# An antibody Fv against a Clostridiaceae ComFB family protein

The target was a late competence development protein of the ComFB family from Clostridiaceae, or possibly one domain of it. The binder was an antibody Fv of 237 residues. All structures were modeled, so every binding effect below is a prediction rather than a measurement.

Target sequence: MKVKNYMEDVVDNLIPVLLKEFTNICTCERCVADIKALALNNLKPKYVATVEGEVYTKVNELSVQFEADSISAIVDAINKVTKSPRHF

Starting design: VH: EVQLVQSGAEVKKPGASVKVSCKASGYNLNYYSTHWVRQAPGQGLEWIGGIFPVADSIKYRQKFQGRVTMTADTSTSTVYMELSSLRSEDTAVYYCARINLVEGGGISYHVVDVWGQGTLVTVSS VL: DVQVTQSPSSLSASVGDRVTITCRSSQSISPSNPFADLSWYLHKPGKAPQLLIYEISNRFSGVPDRFSGSGSGTDFTLTISSLQPEDFATYYCMQDYGGRWTFGQGTKVEIK

Modelled complex:
Amino acid sequence: MKVKNYMEDVVDNLIPVLLKEFTNICTCERCVADIKALALNNLKPKYVATVEGEVYTKVNELSVQFEADSISAIVDAINKVTKSPRHF
Amino acid sequence: EVQLVQSGAEVKKPGASVKVSCKASGYNLNYYSTHWVRQAPGQGLEWIGGIFPVADSIKYRQKFQGRVTMTADTSTSTVYMELSSLRSEDTAVYYCARINLVEGGGISYHVVDVWGQGTLVTVSS
Amino acid sequence: DVQVTQSPSSLSASVGDRVTITCRSSQSISPSNPFADLSWYLHKPGKAPQLLIYEISNRFSGVPDRFSGSGSGTDFTLTISSLQPEDFATYYCMQDYGGRWTFGQGTKVEIK
């Protein structure tokens, strides 16, 4: 049994699809990692003990609110990374 | 229930403008892209543009650039598409469509899951 | 602009036939280009289009397993393994590149 922030999985699932709404941005591993870090720092963590089924049940009960909050945080993060990319 | 309900049929003269509405219910349109597609008689599907309100992202097909304006009013849950300088070849059924997210194998994908019923715009002298 | 070309533009087939429709895009869909996606739609007169396949090969919810998608790079295929009466329609491939859509010209599948 492990404890993890389930919002990492939520953000990981959303980032690739949200990046498709933006053009002329860097999608290298560093920029994607910066987007993920900024988004997670602006989201309330959801620490759960990992037993399959239990985790998905609790997250699914809140999925509509998680999706909206996560989309907003990721869009804000993409905009910030796009203005000041840290790769060269 | 998620629905897109479009405004009614329009008859316009060449040179006029038309503004088609697409009212979203059952979800917050701010967080989802809405796209417009048309089909002229005897023709295939043609993408016009899309709007993603939370990102302030608006994209138009190049041939419509300068004639089309898309807006979203999140307070009324409505997306608008306005096409100006109408020509007879703009006669078509216009559809709005929502992009949603579907998960498969731990990855999310864009899918077009909901369409409006279509709005016939007829441009004739 | 991305160009998407379908083949054939029309075909006649009988119930039970295997049907193959191809789609070629001027823009490659590859792991190194995360902005691109390819999907397939069914369209019948008087109705809104219906999604069949997204991300090259994934069937959308409720789509029968007789529909399959495949391909890579610039060349893609929709296969209907055993054509049914409700499958007579026009089929479109669509490329989404950076939130910009390009439809193929369509393939009309008619009753022989």
């Amino acid at each position: 049994m492990k404890v993890k922030n389930y919002m990492e999985d939520v953000v990981d699932n959303l980032i690739p699809v949200l990046l498709k709404e933006f053009t002329n941005i860097c999608t290298c591993e560093r920029c994607v990692a910066d987007i993920k870090a900024l988004a997670l720092n602006n989201l309330k963590p959801k620490y759960v003990a990992t037993v399959e089924g239990e985790v998905y049940t609790k997250v699914n009960e809140l999925s509509v609110q998680f999706e909206a909050d996560s989309i907003s945080a990721i869009v804000d993060a993409i905009n910030k990374v796009t203005k000041s990319p840290r790769h060269f | 229930e998620v629905q897109l309900v479009q405004s009614g049929a329009e008859v316009k003269k060449p040179g006029a403008s038309v503004k088609v509405s697409c009212k979203a219910s059952g979800y917050n349109l701010n967080y989802y892209s809405t796209h417009w597609v048309r089909q002229a008689p005897g023709q295939g599907l043609e993408w016009i543009g899309g709007i993603f309100p939370v990102a302030d992202s608006i994209k138009y097909r190049q041939k419509f650039q300068g004639r089309v304006t898309m807006t979203a009013d999140t307070s009324t849950s409505t997306v608008y598409m306005e096409l100006s300088s109408l020509r007879s070849e703009d006669t078509a059924v216009y559809y709005c469509a929502r992009i949603n997210l579907v998960e498969g194998g731990g990855i999310s994908y864009h899918v077009v899951d909901v369409w409006g019923q279509g709005t016939l715009v007829t441009v004739s002298s | 602009d991305v160009q998407v070309t379908q083949s054939p533009s029309s075909l006649s087939a009988s119930v039970g036939d295997r049907v193959t429709i191809t789609c070629r895009s001027s823009q490659s869909i590859s792991p190194s280009n995360p902005f691109a996606d390819l999907s397939w739609y069914l369209h019948k007169p008087g109705k809104a289009p219906q999604l069949l396949i997204y991300e090259i090969s994934n069937r959308f919810s409720g789509v029968p397993d007789r529909f399959s998608g495949s391909g890579s790079g610039t060349d893609f295929t929709l296969t209907i393994s055993s054509l049914q009466p409700e499958d007579f329609a026009t089929y479109y491939c669509m490329q989404d590149y950076g939130g910009r859509w390009t439809f193929g010209q369509g393939t009309k599948v008619e009753i022989k």

Numbering is sequential along each chain and follows no antibody scheme. Binder residues are marked heavy or light, and all others belong to the target.

The site was mostly helical. One stretch ran from Asn13 to Glu21 and continued into a loop at Phe22, while a second contributed Glu67, Ala68 and Ile71. The three heavy CDRs made most of the starting contacts, and light Phe35 lay against Leu19 and Lys20. Each trial was built on the best design so far, called the current lead, and compared with it.

## The aromatic residues of CDR-H1 and CDR-H2

Trial 1 was heavy Phe52Leu, by the model's reckoning a weaker binder than the starting design. In CDR-H2, the phenylalanine had rested on Leu18 and Glu21. The variant could not be placed reliably, so its contacts were unknown, but a branched leucine may cover this surface less well than a flat ring.

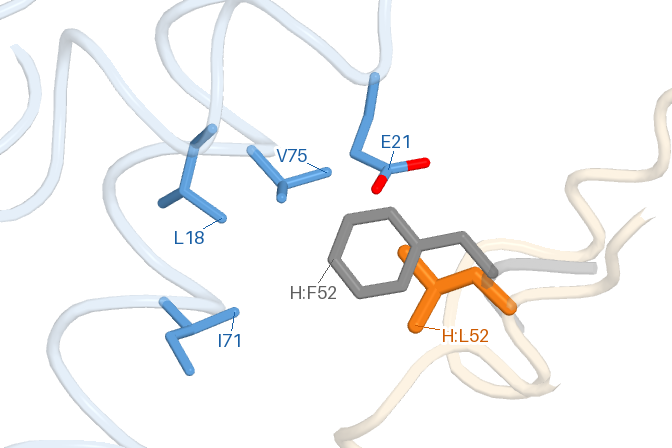
Heavy Phe52Leu overlaid on the earlier pose, with the old side chain gray, the new one orange, and target Leu18, Glu21, Ile71 and Val75 blue. Each close-up shows one of several predicted models, with close polar atoms joined by dashes; the text counts only contacts that most of the models share.

In trial 2, the computed binding call for heavy Tyr31Phe was a loss. This CDR-H1 tyrosine had leaned on Ala68 and Ile71, and without its hydroxyl the model found no dependable pose. No hydrogen bond from that hydroxyl to the target had been seen, so the contacts did not explain the result.

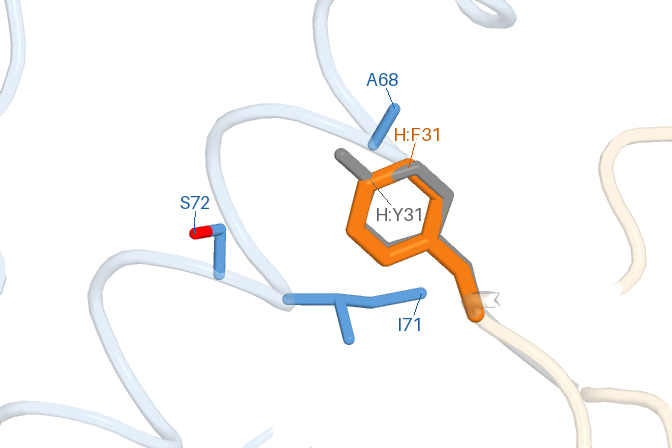
Heavy Tyr31Phe on the earlier pose, beside target Ala68, Ile71 and Ser72.

## The heavy loops along target Asn13 to Phe22

Trial 3 set heavy Ser108Leu against the current lead, and the better predicted binder of the two was the variant. The CDR-H3 serine had touched Asn13 and hydrogen bonded to its backbone. Leucine gave up that bond but spread across Asn13, Leu14 and Val17, suggesting that covering this nonpolar patch was worth more. The change was carried forward.

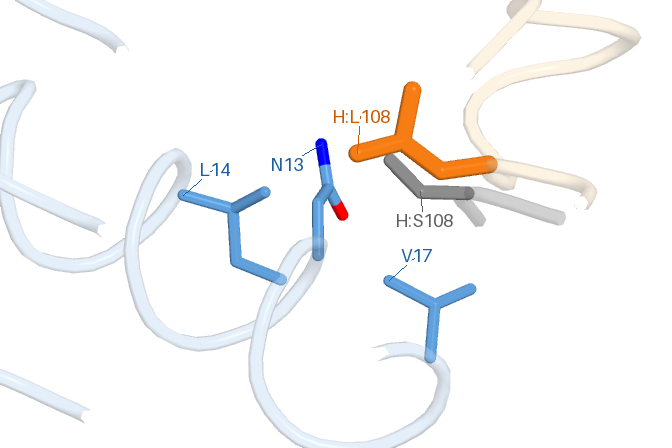
Heavy Ser108Leu with target Asn13, Leu14 and Val17.

In trial 4, heavy Phe52Pro was predicted to render the Fv far less potent at binding. The ring that had covered Leu18 and Glu21 was gone, and no trustworthy pose emerged. Proline offers even less reach than leucine and restricts the backbone, either of which could account for the steeper drop.

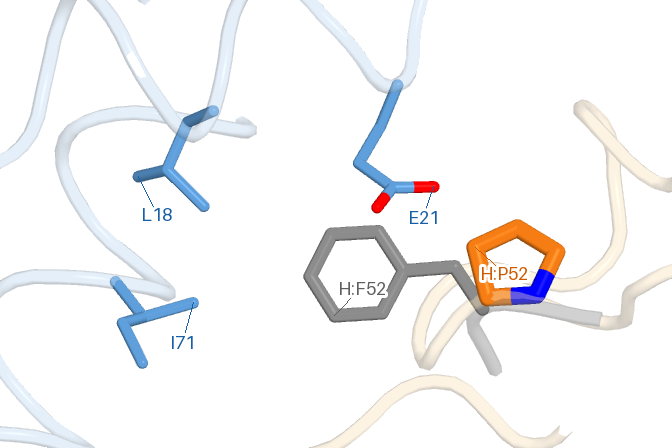
Heavy Phe52Pro on the earlier pose, near target Leu18, Glu21 and Ile71.

Modeled affinity following heavy Ala55Leu + heavy Ser57Asn, trial 5, turned out far lower. Within CDR-H2, the alanine had sat against Phe22 and the serine had only grazed Glu21. The variant's placement was uncertain. Leucine may have crowded a space suited to a methyl group, but the two changes could not be judged separately.

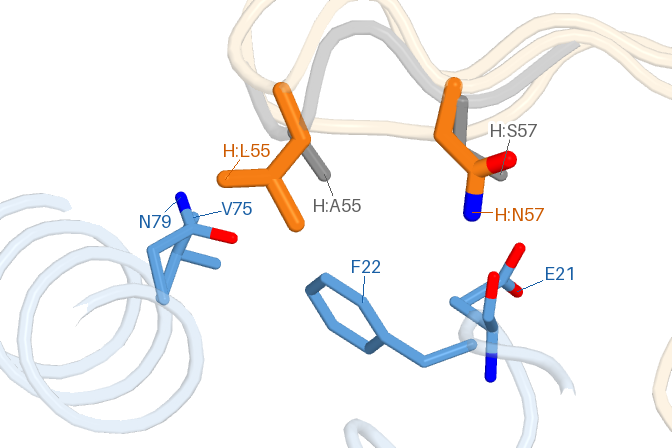
Heavy Ala55Leu + heavy Ser57Asn on the earlier pose, with target Glu21, Phe22, Val75 and Asn79.

Trial 6, heavy Ser33His + heavy Leu108Val, was classified in the prediction as strongly affinity-reducing. The CDR-H1 serine had hydrogen bonded to Glu21, and the leucine had covered Asn13, Leu14 and Val17. No reliable complex was obtained. A bulky histidine might have disrupted the first contact, and a shorter valine might have thinned the second.

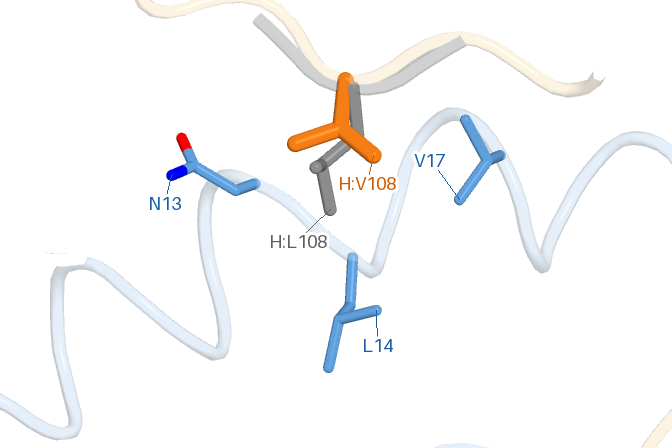
Heavy Leu108Val on the earlier pose, facing target Asn13, Leu14 and Val17.

Trial 7 was heavy Ser57Gln, which the model reckoned a far stronger binder than the current lead. Where serine had hardly reached Glu21, glutamine lay against both Glu21 and Phe22. Elsewhere, light Asp96 gained a salt bridge with Lys20, so the longer side chain may have helped seat both chains. This variant became the current lead.

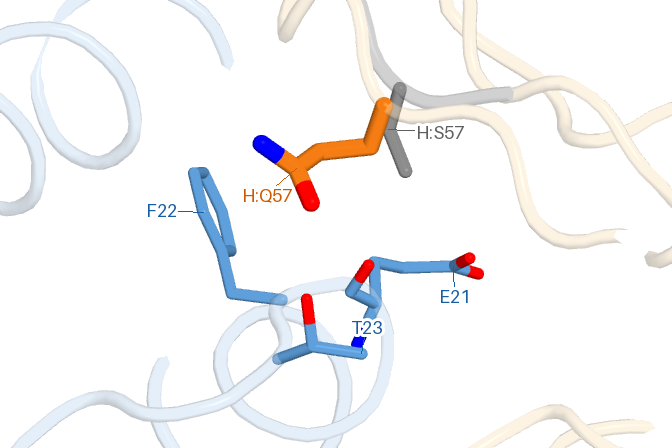
Heavy Ser57Gln with target Glu21, Phe22 and Thr23.

## CDR-L3 at target Lys20 to Phe22

For light Asp96Trp, trial 8, the predicted binding call was a loss. Tryptophan made contact with Lys20 and Glu21 but forfeited the salt bridge to Lys20. Heavy Lys59 also lost a hydrogen bond to the Lys20 backbone, although heavy Leu108 picked up contact with Val17. Added bulk seemed a poor exchange for a matched charge.

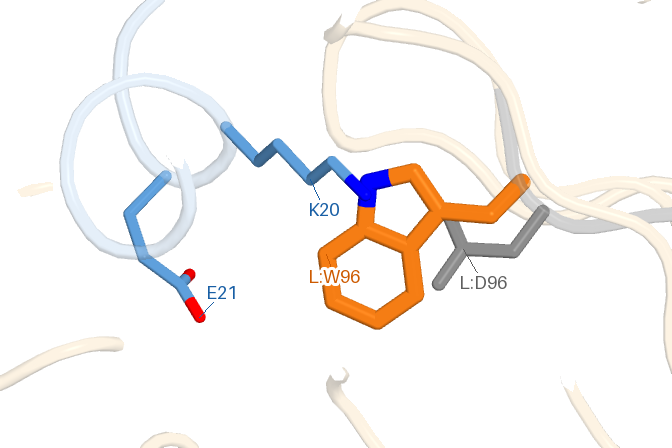
Light Asp96Trp beside target Lys20 and Glu21.

Trial 9 introduced heavy Glu103Thr + light Gly99Ser, and between this variant and the current lead, the variant was the better modeled binder. The glycine had only brushed Lys20, whereas the serine hydrogen bonded to Glu21. Heavy position 103 had no lasting target contact before or after. The new bond was a plausible cause, but so was removing a negative charge opposite an acidic target. Both changes were kept.

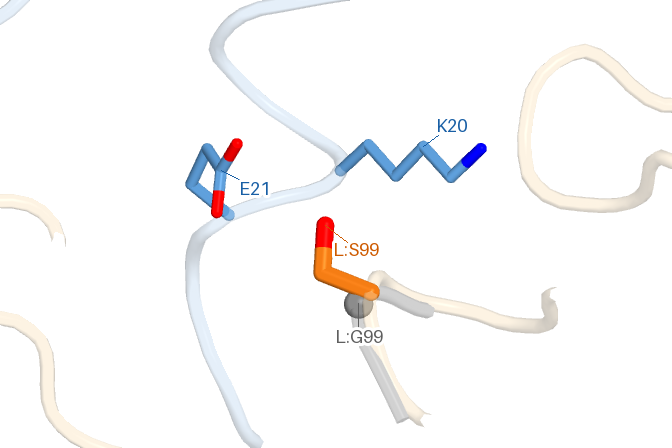
Light Gly99Ser with target Lys20 and Glu21.

In trial 10, light Gly98Arg left the Fv neither more nor less potent in predicted binding. Arginine replaced a marginal contact with Lys20 by a hydrogen bond to the Phe22 backbone. The cost of ordering a long, flexible side chain may have cancelled the benefit, and the change was not kept.

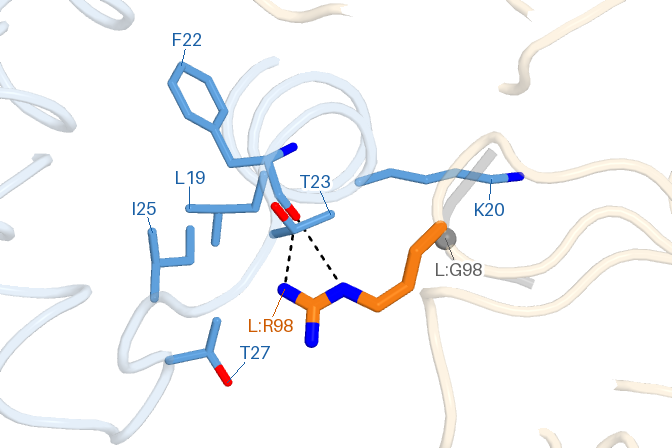
Light Gly98Arg near target Lys20, Phe22, Thr23 and Thr27.

## Heavy positions 57 and 110 around target Glu21

Computed affinity after heavy Gln57Thr + heavy His110Arg, trial 11, came out lower. Threonine still met Phe22 but no longer Glu21. The CDR-H3 histidine had touched Val17 and Glu21 and hydrogen bonded to the Val17 backbone. Arginine lacked that bond, lying along Val17 and Lys20 and forming a salt bridge with Glu21. Light Ser99 gained packing against Glu21, while light Asp96 lost its bridge to Lys20. Neither change could be blamed alone.

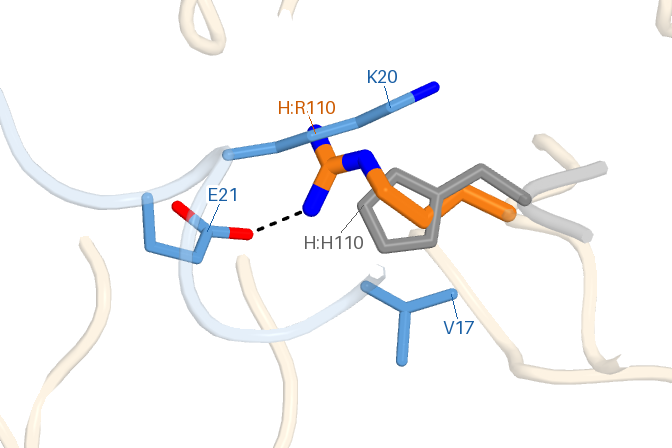
Heavy His110Arg with target Val17, Lys20 and Glu21.

Trial 12, heavy His110Lys, was classed by the model as affinity-reducing. Lysine stayed against Val17 and paired with Glu21, but again the backbone bond and the light Asp96 salt bridge disappeared. Light Phe35 also left Leu19, while the light Pro34 backbone gained a hydrogen bond to Lys20. A long cation here appeared to unsettle more than its own ion pair repaid.

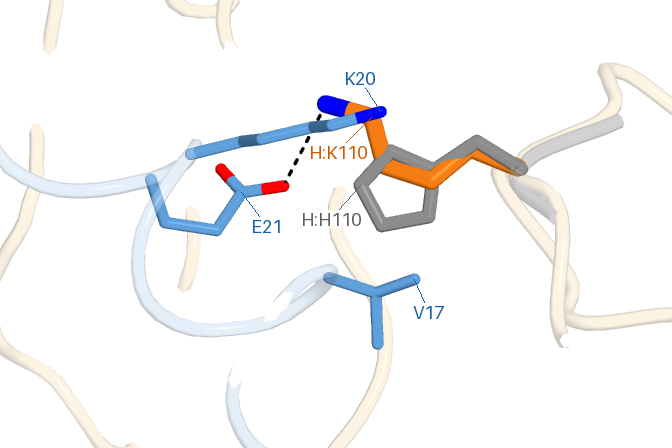
Heavy His110Lys beside target Val17, Lys20 and Glu21.

Trial 13, heavy Gln57Leu, gave a weaker binder than the current lead by the model's estimate. Leucine touched Glu21 and Phe22 as glutamine had, yet Lys20 lost both its backbone bond from heavy Lys59 and its salt bridge with light Asp96. The polar amide may have supported this network in a way that a hydrocarbon could not.

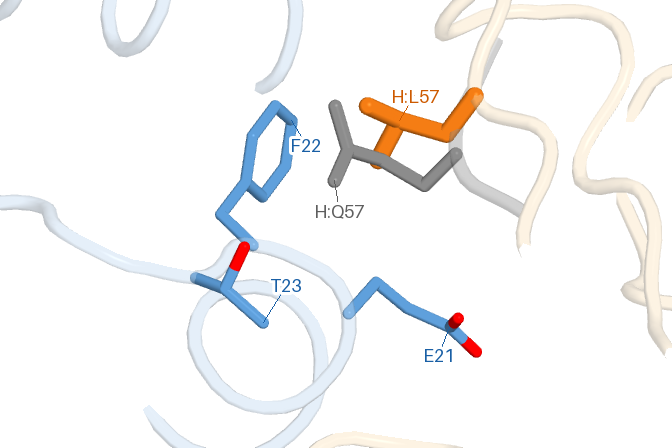
Heavy Gln57Leu against target Glu21, Phe22 and Thr23.

## The light chain aspartates beside target Lys20

In trial 14, the modeled binding call for light Asp37Gln was essentially no change. This CDR-L1 aspartate had scarcely met Lys20, and glutamine formed a hydrogen bond to it. Gaining that bond may have balanced losing a nearby negative charge. The current lead retained its aspartate.

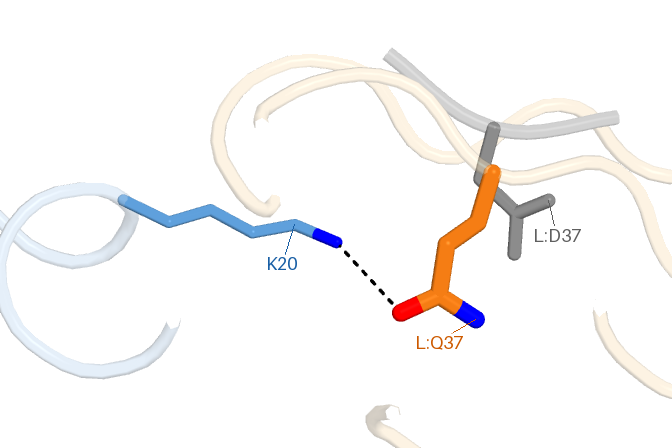
Light Asp37Gln with target Lys20.

Trial 15 compared light Asp96Tyr with the current lead, and the lead was by far the better predicted binder. Tyrosine lay against Lys20 and bonded to its backbone, while light Glu55 took over the salt bridge. Hydrogen bonds appeared from heavy Tyr32 to Glu67 and from heavy His110 to Glu21. However, heavy Lys59 lost its bonds to the Lys20 and Glu21 backbone, and light Ser99 lost its bond to Glu21. As with tryptophan, a large ring seemed to displace a better polar arrangement.

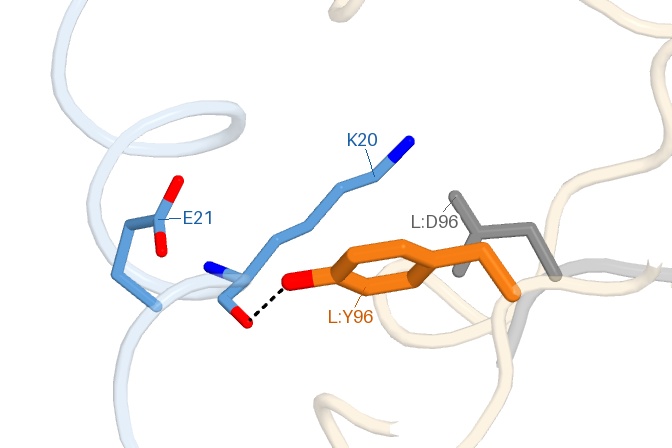
Light Asp96Tyr beside target Lys20 and Glu21.

## The heavy chain across both helical stretches

In trial 16, heavy Ala55Tyr made the Fv far less potent in computed binding. In the current lead, the alanine was tucked against Phe22 and Val75, and with tyrosine the model could not settle on a pose. The likely cause was lack of room, which also fitted the earlier pair that put leucine here.

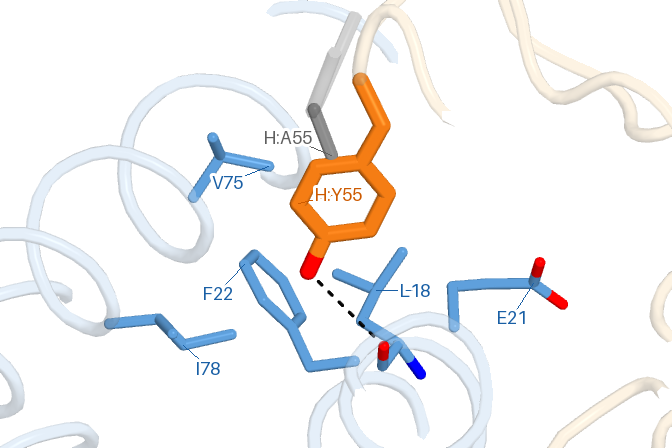
Heavy Ala55Tyr on the earlier pose, among target Leu18, Glu21, Phe22, Val75 and Ile78.

Predicted affinity following heavy Tyr31Asp + heavy His110Arg, trial 17, turned out far lower. Aspartate kept contact with Ile71 but not Ala68, and brought a charge to a nonpolar patch. Arginine again traded the Val17 backbone bond for a salt bridge with Glu21. New packing of heavy Val54 against Ser72 and light Ser99 against Glu21 came with the loss of the heavy Lys59 and light Asp96 bonds to Lys20. Both changes may have hurt, in unknown shares.

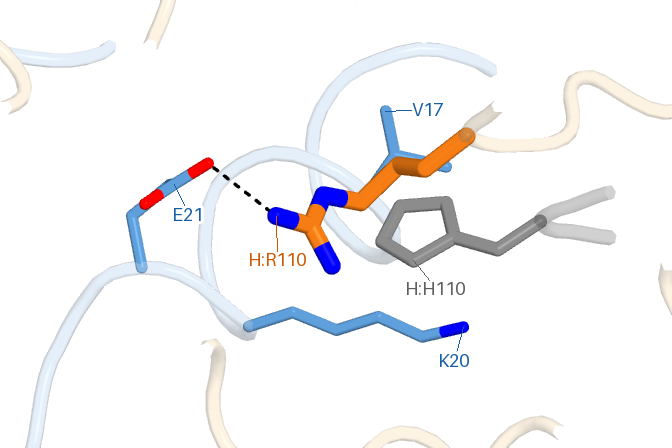
Heavy His110Arg near target Val17, Lys20 and Glu21.

## The whole interface

The best design of the series was that of trial 9, carrying heavy Ser57Gln + heavy Glu103Thr + heavy Ser108Leu + light Gly99Ser. It ranked far above the start in predicted binding, and its interface was modeled with confidence.

Final design: VH: EVQLVQSGAEVKKPGASVKVSCKASGYNLNYYSTHWVRQAPGQGLEWIGGIFPVADQIKYRQKFQGRVTMTADTSTSTVYMELSSLRSEDTAVYYCARINLVTGGGILYHVVDVWGQGTLVTVSS VL: DVQVTQSPSSLSASVGDRVTITCRSSQSISPSNPFADLSWYLHKPGKAPQLLIYEISNRFSGVPDRFSGSGSGTDFTLTISSLQPEDFATYYCMQDYGSRWTFGQGTKVEIK

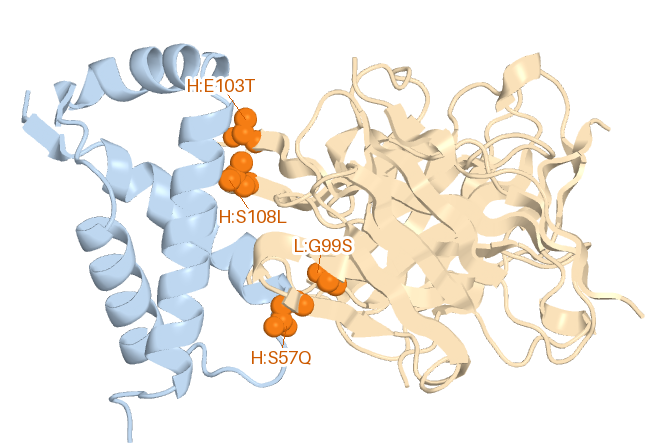
The final complex, with the target pale blue, the binder pale orange, and side chains that differ from the start as orange spheres.

On this target, the predictions favored nonpolar cover on the helices and a polar network around Lys20 and Glu21. For the cover, they preferred tyrosine at heavy 31 over Ala68 and Ile71, phenylalanine at heavy 52 over Leu18, a small alanine at heavy 55 against Phe22 and Val75, and leucine at heavy 108 along Asn13 and Leu14. Heavy Leu101, light Pro34 and light Phe35 added packing but were never varied.

For the network, they favored glutamine at heavy 57, histidine at heavy 110 bonded to the Val17 backbone, and aspartate at light 96 paired with Lys20. Serines at heavy 33 and light 99 bonded to Glu21, though neither was tested alone, and heavy Lys59 held the target backbone.

The predictions disfavored removing the ring at heavy 52, enlarging heavy 55, and placing an aromatic residue at light 96 or a long cation at heavy 110. Extra hydrogen bonds from light 37 or light 98 brought no clear benefit. Every variant seen to lose the salt bridge between light Asp96 and Lys20 ranked lower, whatever contacts it gained.